# Mutations in a minibinder against a CARDB domain-containing protein

The target is a CARDB domain-containing protein from Eubacteriales, or possibly one domain of it: MFYVTTGILDNTAVGDGRPTFTLNIRITNNGLVNDTVQIIGFYINGDTKVQYVSEIITLVPEGALNRSYYANLDAFEFQFMTIHNSMEISVWGKSANNNLNPAHRVLPSELNRIPL

The starting design is an 82-residue minibinder: QISLTHPEAGVSLYLVGDDLIVQVDFDNDDGTDTVVNYKISEDGYKMISGEPTDEQEKIVLEIVEEAKKKFKKYLKKKRKSQ

Computed backbone of the complex, before any changes:
Amino acid sequence: MFYVTTGILDNTAVGDGRPTFTLNIRITNNGLVNDTVQIIGFYINGDTKVQYVSEIITLVPEGALNRSYYANLDAFEFQFMTIHNSMEISVWGKSANNNLNPAHRVLPSELNRIPL
Amino acid sequence: QISLTHPEAGVSLYLVGDDLIVQVDFDNDDGTDTVVNYKISEDGYKMISGEPTDEQEKIVLEIVEEAKKKFKKYLKKKRKSQ
Repeated sequence: MFYVTTGILDNTAVGDGRPTFTLNIRITNNGLVNDTVQIIGFYINGDTKVQYVSEIITLVPEGALNRSYYANLDAFEFQFMTIHNSMEISVWGKSANNNLNPAHRVLPSELNRIPL
Repeated sequence: QISLTHPEAGVSLYLVGDDLIVQVDFDNDDGTDTVVNYKISEDGYKMISGEPTDEQEKIVLEIVEEAKKKFKKYLKKKRKSQ
């Protein structure tokens, strides 16, 4: 079991709106066997993380996926749990106009491991 | 707790604060996605993001009306559950 997080990402409004409205989660299975990922999304309410996303997806070797999640929230965190250590995961923020927001790009090397 | 499916679109429901967010995802023929979000609150509902076609919006409103009914039932149960 492998468990990684973006950590809490700040999305507080700047001017008329929040910078990111949608997160695209890109995942590929670079391993030799089927792998399963659980995607868990949280928003922040005061001092508490509140889960609002929970999905489980299985990918065959060389399988790829793109999942879109609502993210027009003041702060959020995404966590990923996999059975094998072969899933490459990246996170891509998008504005209300569906333009990439580099401030909320999380590359695979930037995901931190959570001890089990 | 609240789920909904539709044969022509991906549907995701999110409980955020006191509101229900309804996200509808269409796979377009050109390989792009159209993503539409509605917020359902006590006061009604409104589109908060997305640029659907007229036909897509008809589907979205069907989904939103069903989600509103499910949300109303959810709130009723939650209020009785102390």

The site lies mostly on the target's strands and is rich in aromatic side chains. From the binder's first strand, Y14 rests against target Y52, V53 and Y70, and V16 against target Y43 and L73. In the following loop, the backbone of G17 hydrogen-bonds to target Y43. Binder Q23, on the second strand, hydrogen-bonds to the target backbone at S68 and Y70. Binder I21, N37 and I48 gather around target Y70, while S49 meets target F21.

All structures and binding outcomes here come from computation, and none has been measured. Each design is made from, and compared with, the best one so far, called the baseline.

1. I48->V, on the binder's fourth strand, is predicted to be harmless but brings no gain. Isoleucine lies against target Y70, whereas the shorter valine only grazes Y70 and F21. Close contact here seems to matter little, and the baseline keeps I48.

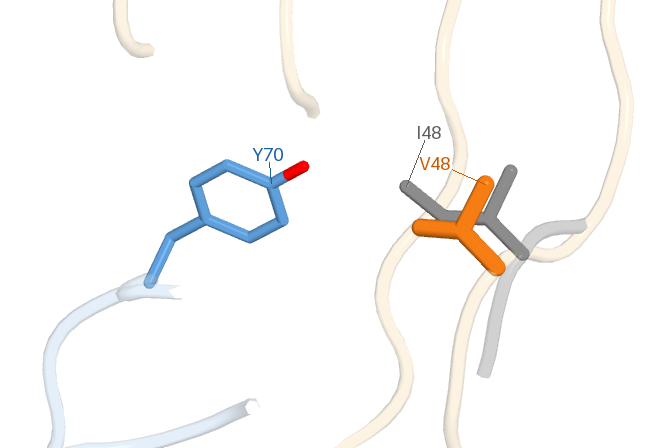
Binder I48->V beside target Y70, with the old side chain in gray, the new one in orange and the target in blue. In every panel, a dashed line is a polar contact in that particular model; the text goes by what most predictions agree on, which may be fewer bonds.

2. S49->M, next along that strand, comes out ahead in the prediction. Serine touches target F21, and methionine keeps that contact while reaching A96 in a target loop. A long, flexible, nonpolar side chain probably covers this patch better than a small hydroxyl-bearing one. M49 joins the baseline.

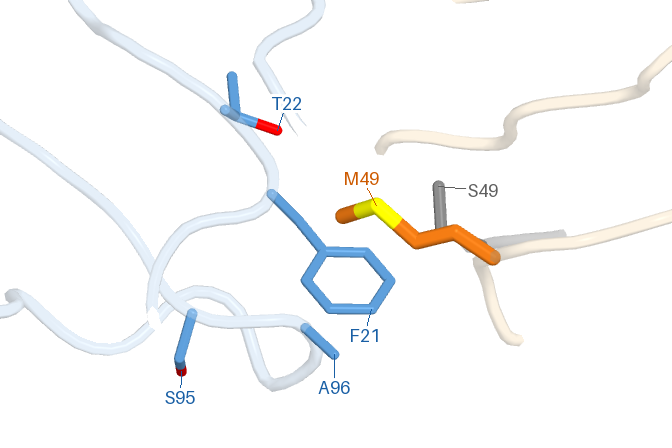
Binder S49->M with target F21, T22, S95 and A96.

3. M49->R leaves predicted affinity about the same. Arginine still lies against target F21, and replaces the packing with A96 by hydrogen bonds to that residue's backbone and to target T22. Binder N37 shifts from target Y70 to F21, which I48 also meets. Either long side chain appears to serve, and M49 stays.

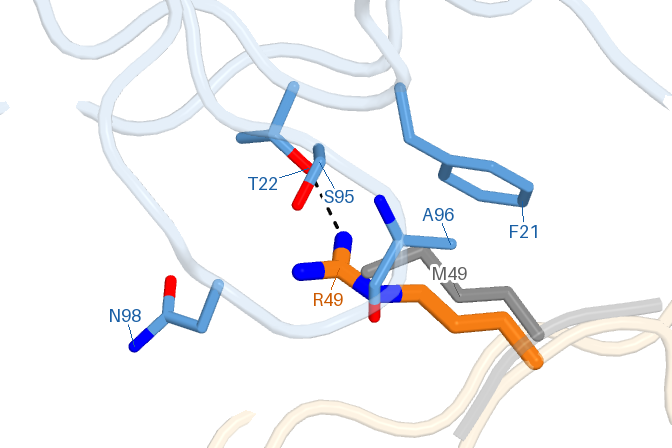
Binder M49->R with target F21, T22, S95, A96 and N98.

4. With Q23->L and N37->F, on the second and third strands, predicted binding is weaker. Leucine touches target S68 but cannot make glutamine's hydrogen bonds to the backbone. Phenylalanine extends asparagine's contact with target Y70 to F21, T22 and Y69. Meanwhile, binder Y14 loses a hydrogen bond to the backbone of target Y70, and M49 leaves target A96. The added packing may not repay the lost polar contacts, though the mutations cannot be judged separately. Neither is kept.

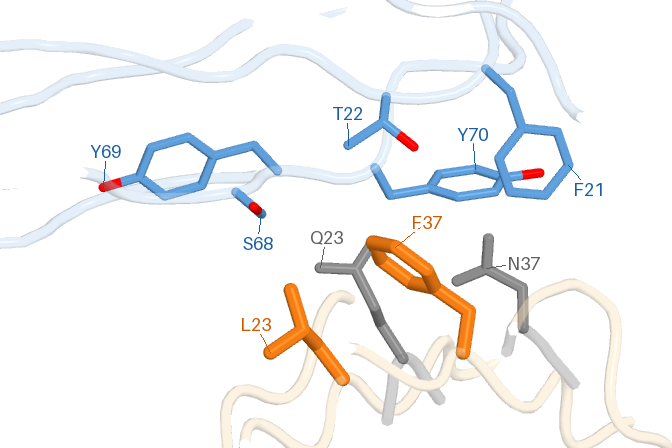
Binder Q23->L and N37->F with target F21, T22, S68, Y69 and Y70.

5. Q23->K together with I48->V comes out far behind in the prediction. The binder can no longer be placed reliably, so there are no new contacts to compare with the old ones around target S68 and Y70. Since I48->V alone is tolerated in design 1, lysine is the likelier cause. It brings a charge and, unlike glutamine's amide, cannot both donate and accept hydrogen bonds. The baseline stands.

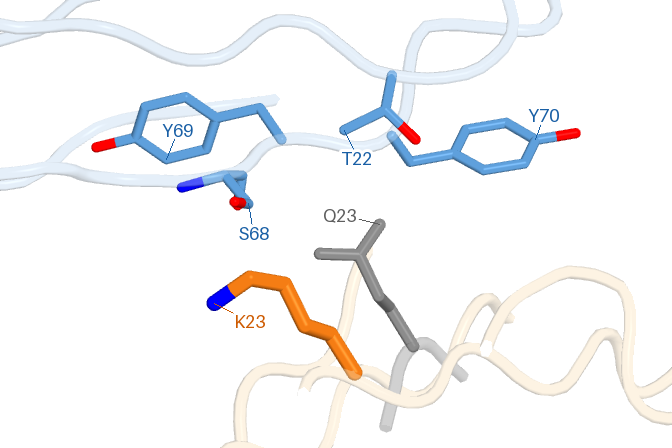
Binder Q23->K with target T22, S68, Y69 and Y70.

6. Predicted affinity is higher with S12->R, on the first strand. Serine has no consistent contact with the target, but arginine forms a salt bridge with target E55 and lies against Y69. These gains apparently outweigh the nearby positive charge of target R67 and the loss of a hydrogen bond from binder Y14 to the backbone of target S68. R12 is carried forward.

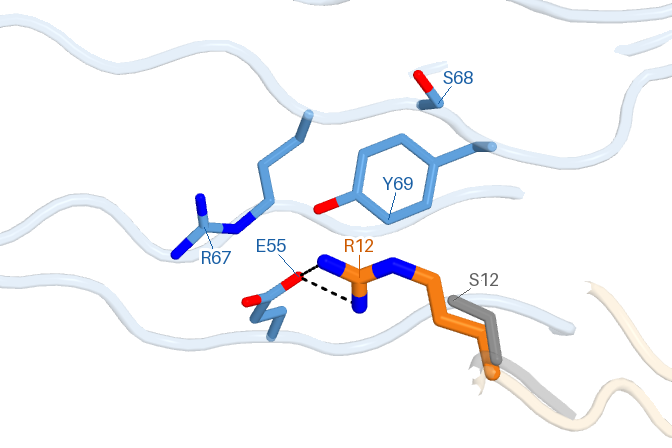
Binder S12->R with target E55, R67, S68 and Y69.

7. The second-strand pair I21->L and Q23->F is predicted to be very harmful. In the baseline, I21 sits against target Y70 and Q23 bonds to the target backbone, but the variant has no dependable placement. A bulky ring unable to form those bonds is a plausible cause, although leucine's different branching could contribute. Both are set aside.

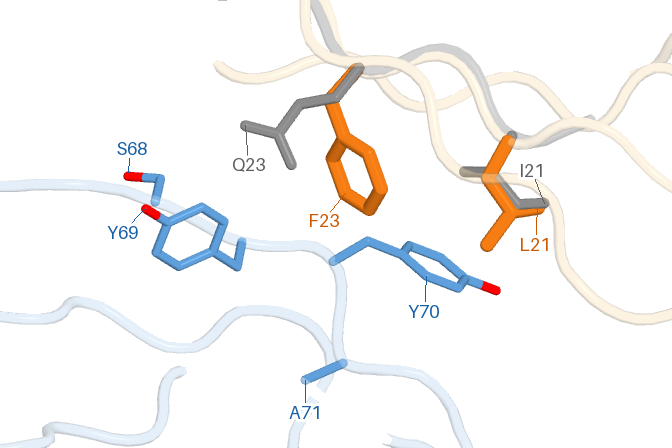
Binder I21->L and Q23->F, laid onto the earlier design's pose, with target S68, Y69, Y70 and A71.

8. R12->W with V16->W makes predicted binding much weaker. No trustworthy bound arrangement emerges. Tryptophan cannot reproduce arginine's salt bridge with target E55, and it may be too large where valine meets target Y43. Either mutation could be responsible, and neither is retained.

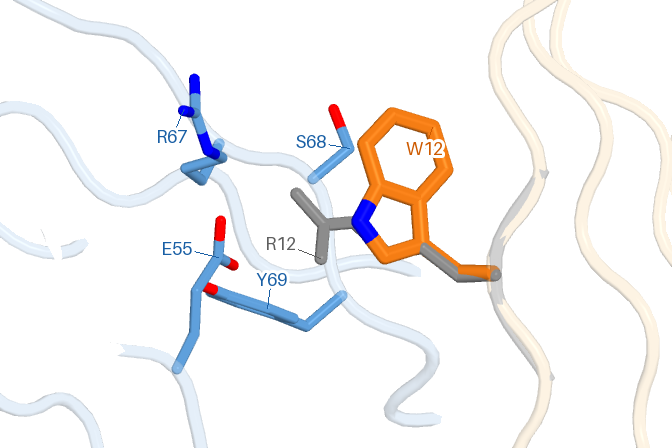
Binder R12->W, superimposed on the earlier design's pose, with target E55, R67, S68 and Y69.

9. Combining R12->E and Q23->H lowers predicted affinity. Glutamate gives up the contact with target Y69 and puts a negative charge beside E55, where the salt bridge was. Histidine touches and hydrogen-bonds to target S68, in place of glutamine's backbone bonds to S68 and Y70. New contacts from binder V16, D25 and D33 to target L73, S68 and N98, respectively, do not make up the difference. Charge repulsion probably contributes, and the baseline is unchanged.

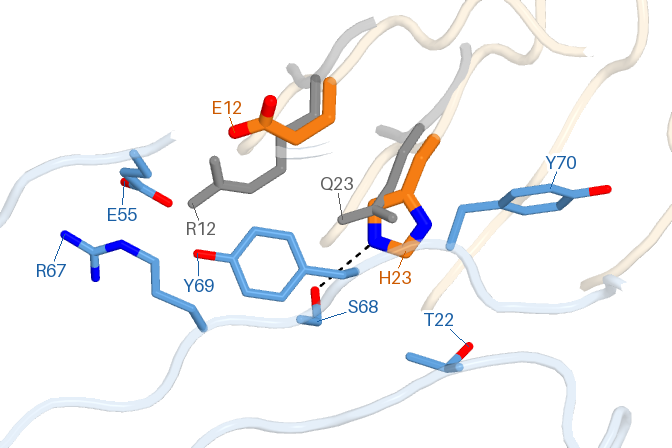
Binder R12->E and Q23->H with target T22, E55, R67, S68, Y69 and Y70.

10. R12->A on its own comes out behind in the prediction. Alanine reaches neither E55 nor Y69 on the target. Binder Q23 also loses its bond to the backbone of target Y70, though V16 picks up target L73. Together with design 6, this suggests that the benefit comes from arginine's reach and charge, and not merely from removing serine. R12 stays.

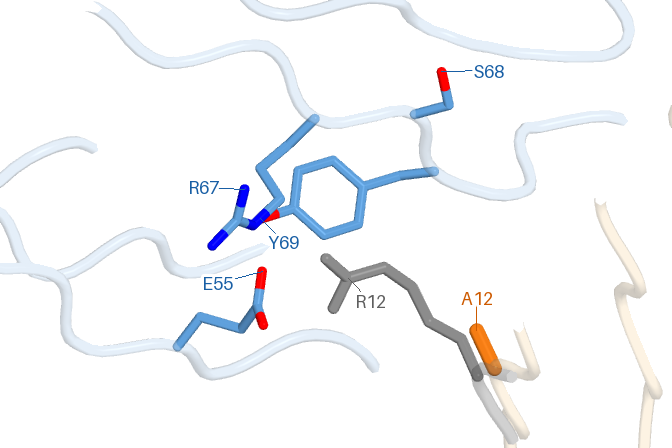
Binder R12->A with target E55, R67, S68 and Y69.

11. L15->M, on the first strand, comes out level in the prediction. Both side chains only brush target Y43 and Y52, which may explain the indifference. Nearby, binder V16 gains contact with target Y70 and L73 as I48 loses contact with Y70. The baseline keeps leucine.

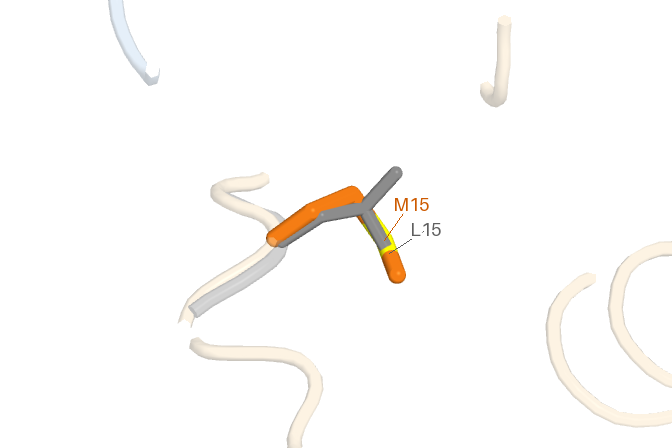
Binder L15->M, with no target residue near enough to be drawn.

12. Predicted affinity is far lower after Y14->V. This first-strand tyrosine lies among target Y52, V53, Y69 and Y70 and hydrogen-bonds to the backbone of Y70. With valine, the binder's position becomes uncertain. A short side chain without a hydroxyl presumably can neither fill that space nor supply the bond, so Y14 is retained.

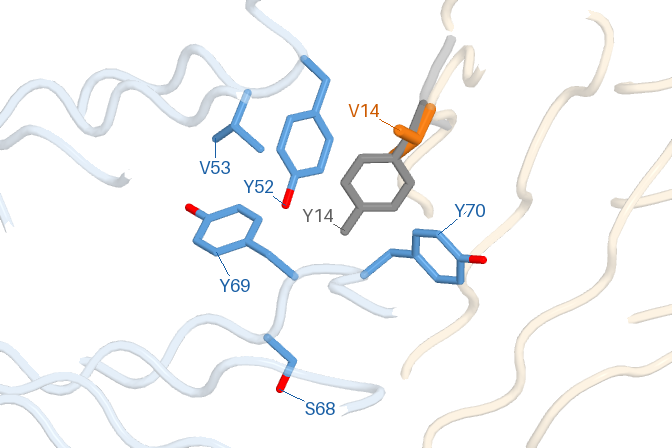
Binder Y14->V with target Y52, V53, S68, Y69 and Y70.

13. Q23->I is predicted to be strongly harmful. Glutamine's bonds to the target backbone at S68 and Y70 are impossible for isoleucine, and no reliable complex is obtained. This single mutation shows that position 23 matters in its own right, probably because a nonpolar side chain leaves those backbone groups without a partner. Q23 stays.

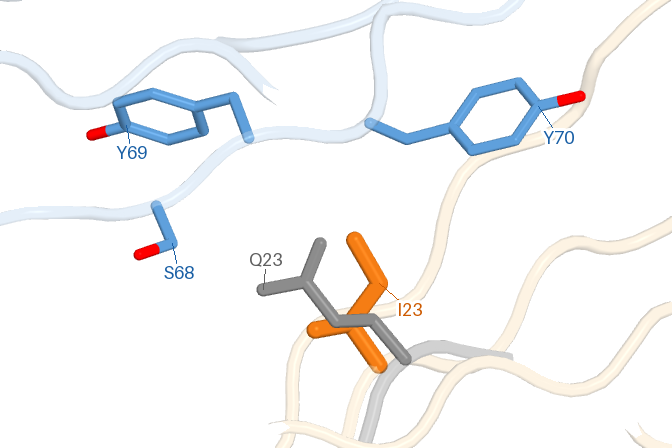
Binder Q23->I with target S68, Y69 and Y70.

14. With Q23->H and N37->Y, predicted binding is about as strong as before. Histidine only skims target S68 and lacks glutamine's backbone bonds, while tyrosine adds target F21 and T22 to asparagine's contact with Y70. Target Y70 also gains binder V16 and loses I48. The backbone bonds are thus dispensable in this combination. Perhaps the tyrosine compensates while histidine keeps position 23 polar, but neither is tested alone. The pair is not adopted.

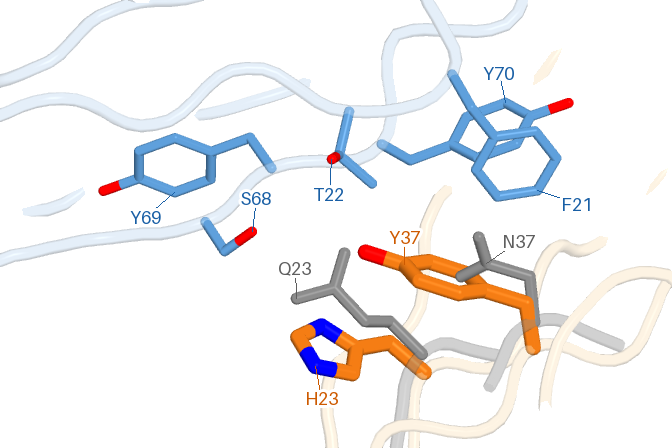
Binder Q23->H and N37->Y with target F21, T22, S68, Y69 and Y70.

15. V16->I with V35->M gives stronger predicted binding. In the baseline, V16 rests against target Y43, whereas isoleucine also reaches Y52, Y70 and L73. On the third strand, methionine meets target T22, where valine had no lasting contact. Both modest enlargements seem to fill space at the interface, and the gain cannot be assigned to either one. Both enter the baseline.

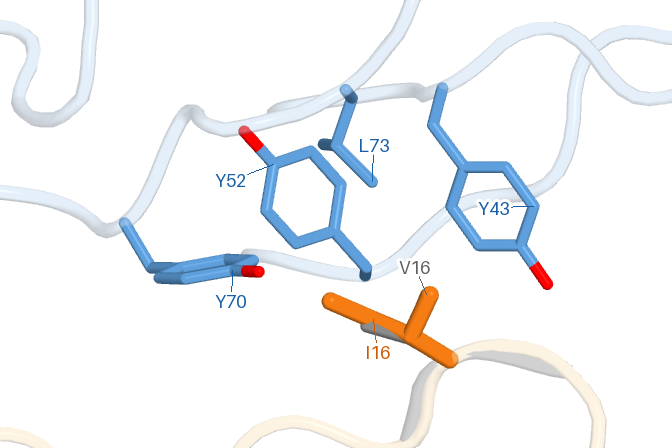
Binder V16->I with target Y43, Y52, Y70 and L73.

16. Y14->V, now made in the updated baseline, falls far behind in the prediction. Valine holds on to target Y52 but loses V53, Y69 and Y70, including the backbone hydrogen bond. Binder Q23 also loses its bond to target Y70. The larger side chains at 16 and 35 evidently cannot stand in for the tyrosine, which is kept.

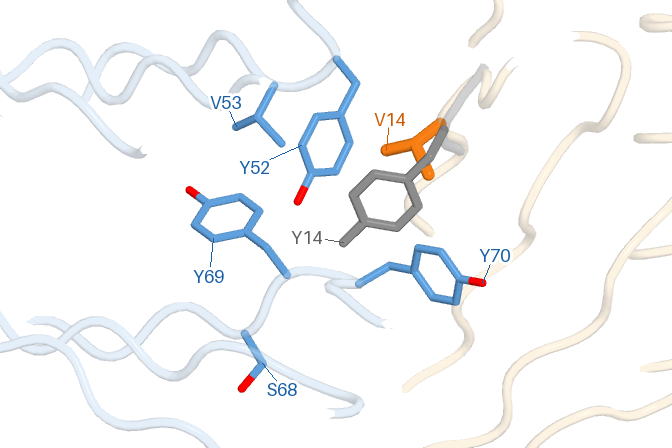
Binder Y14->V among target Y52, V53, S68, Y69 and Y70.

17. G17->K, in the loop after the first strand, is predicted to be neutral. The hydrogen bond to target Y43 uses the binder's backbone and survives, and lysine adds side-chain contact with the same residue. Binder Q23 loses its bond to the backbone of target Y70, which may offset that addition. G17 stays.

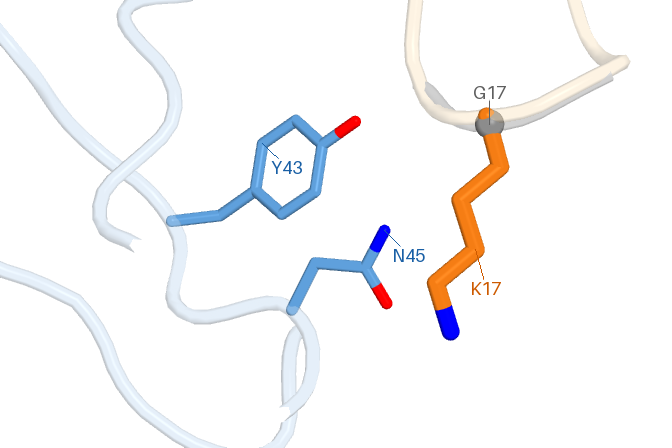
Binder G17->K with target Y43 and N45.

The best overall is design 15, which carries S12->R, V16->I, V35->M and S49->M. It comes out far ahead of the start in the prediction, and its interface is modelled with confidence.

Its sequence is: QISLTHPEAGVRLYLIGDDLIVQVDFDNDDGTDTMVNYKISEDGYKMIMGEPTDEQEKIVLEIVEEAKKKFKKYLKKKRKSQ

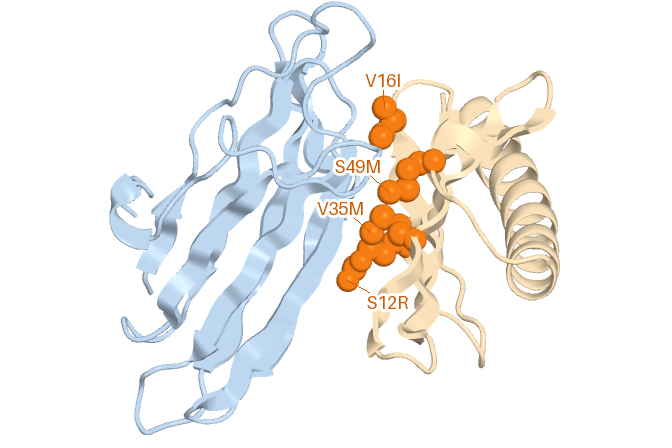
The whole final complex, with the target in pale blue, the binder in pale orange and the side chains that differ from the start as orange spheres.

Against this target, the predictions favor a binder that covers the aromatic surface around target Y70 while hydrogen-bonding to the neighboring backbone. At the center, that means a tyrosine at binder position 14, which does both, and a glutamine at 23, facing the backbone of target S68 and Y70. Arginine at 12 adds a salt bridge to target E55, and a long side chain at 49, methionine or arginine, covers target F21. Isoleucine at 16 and methionine at 35 are favored as a pair, meeting the patch around target Y43 and target T22, respectively. Binder I21, N37 and I48 complete the contact with target Y70 and F21, and positions 15, 17 and 48 tolerate the single mutations tried.

The predictions argue against shrinking Y14 to valine, placing a nonpolar residue or probably lysine at 23, and putting a short or probably an acidic residue at 12. Bulk alone is no guide, since tryptophans at 12 and 16 together are strongly disfavored, and an aromatic residue at 37 at best breaks even when Q23 is replaced alongside it.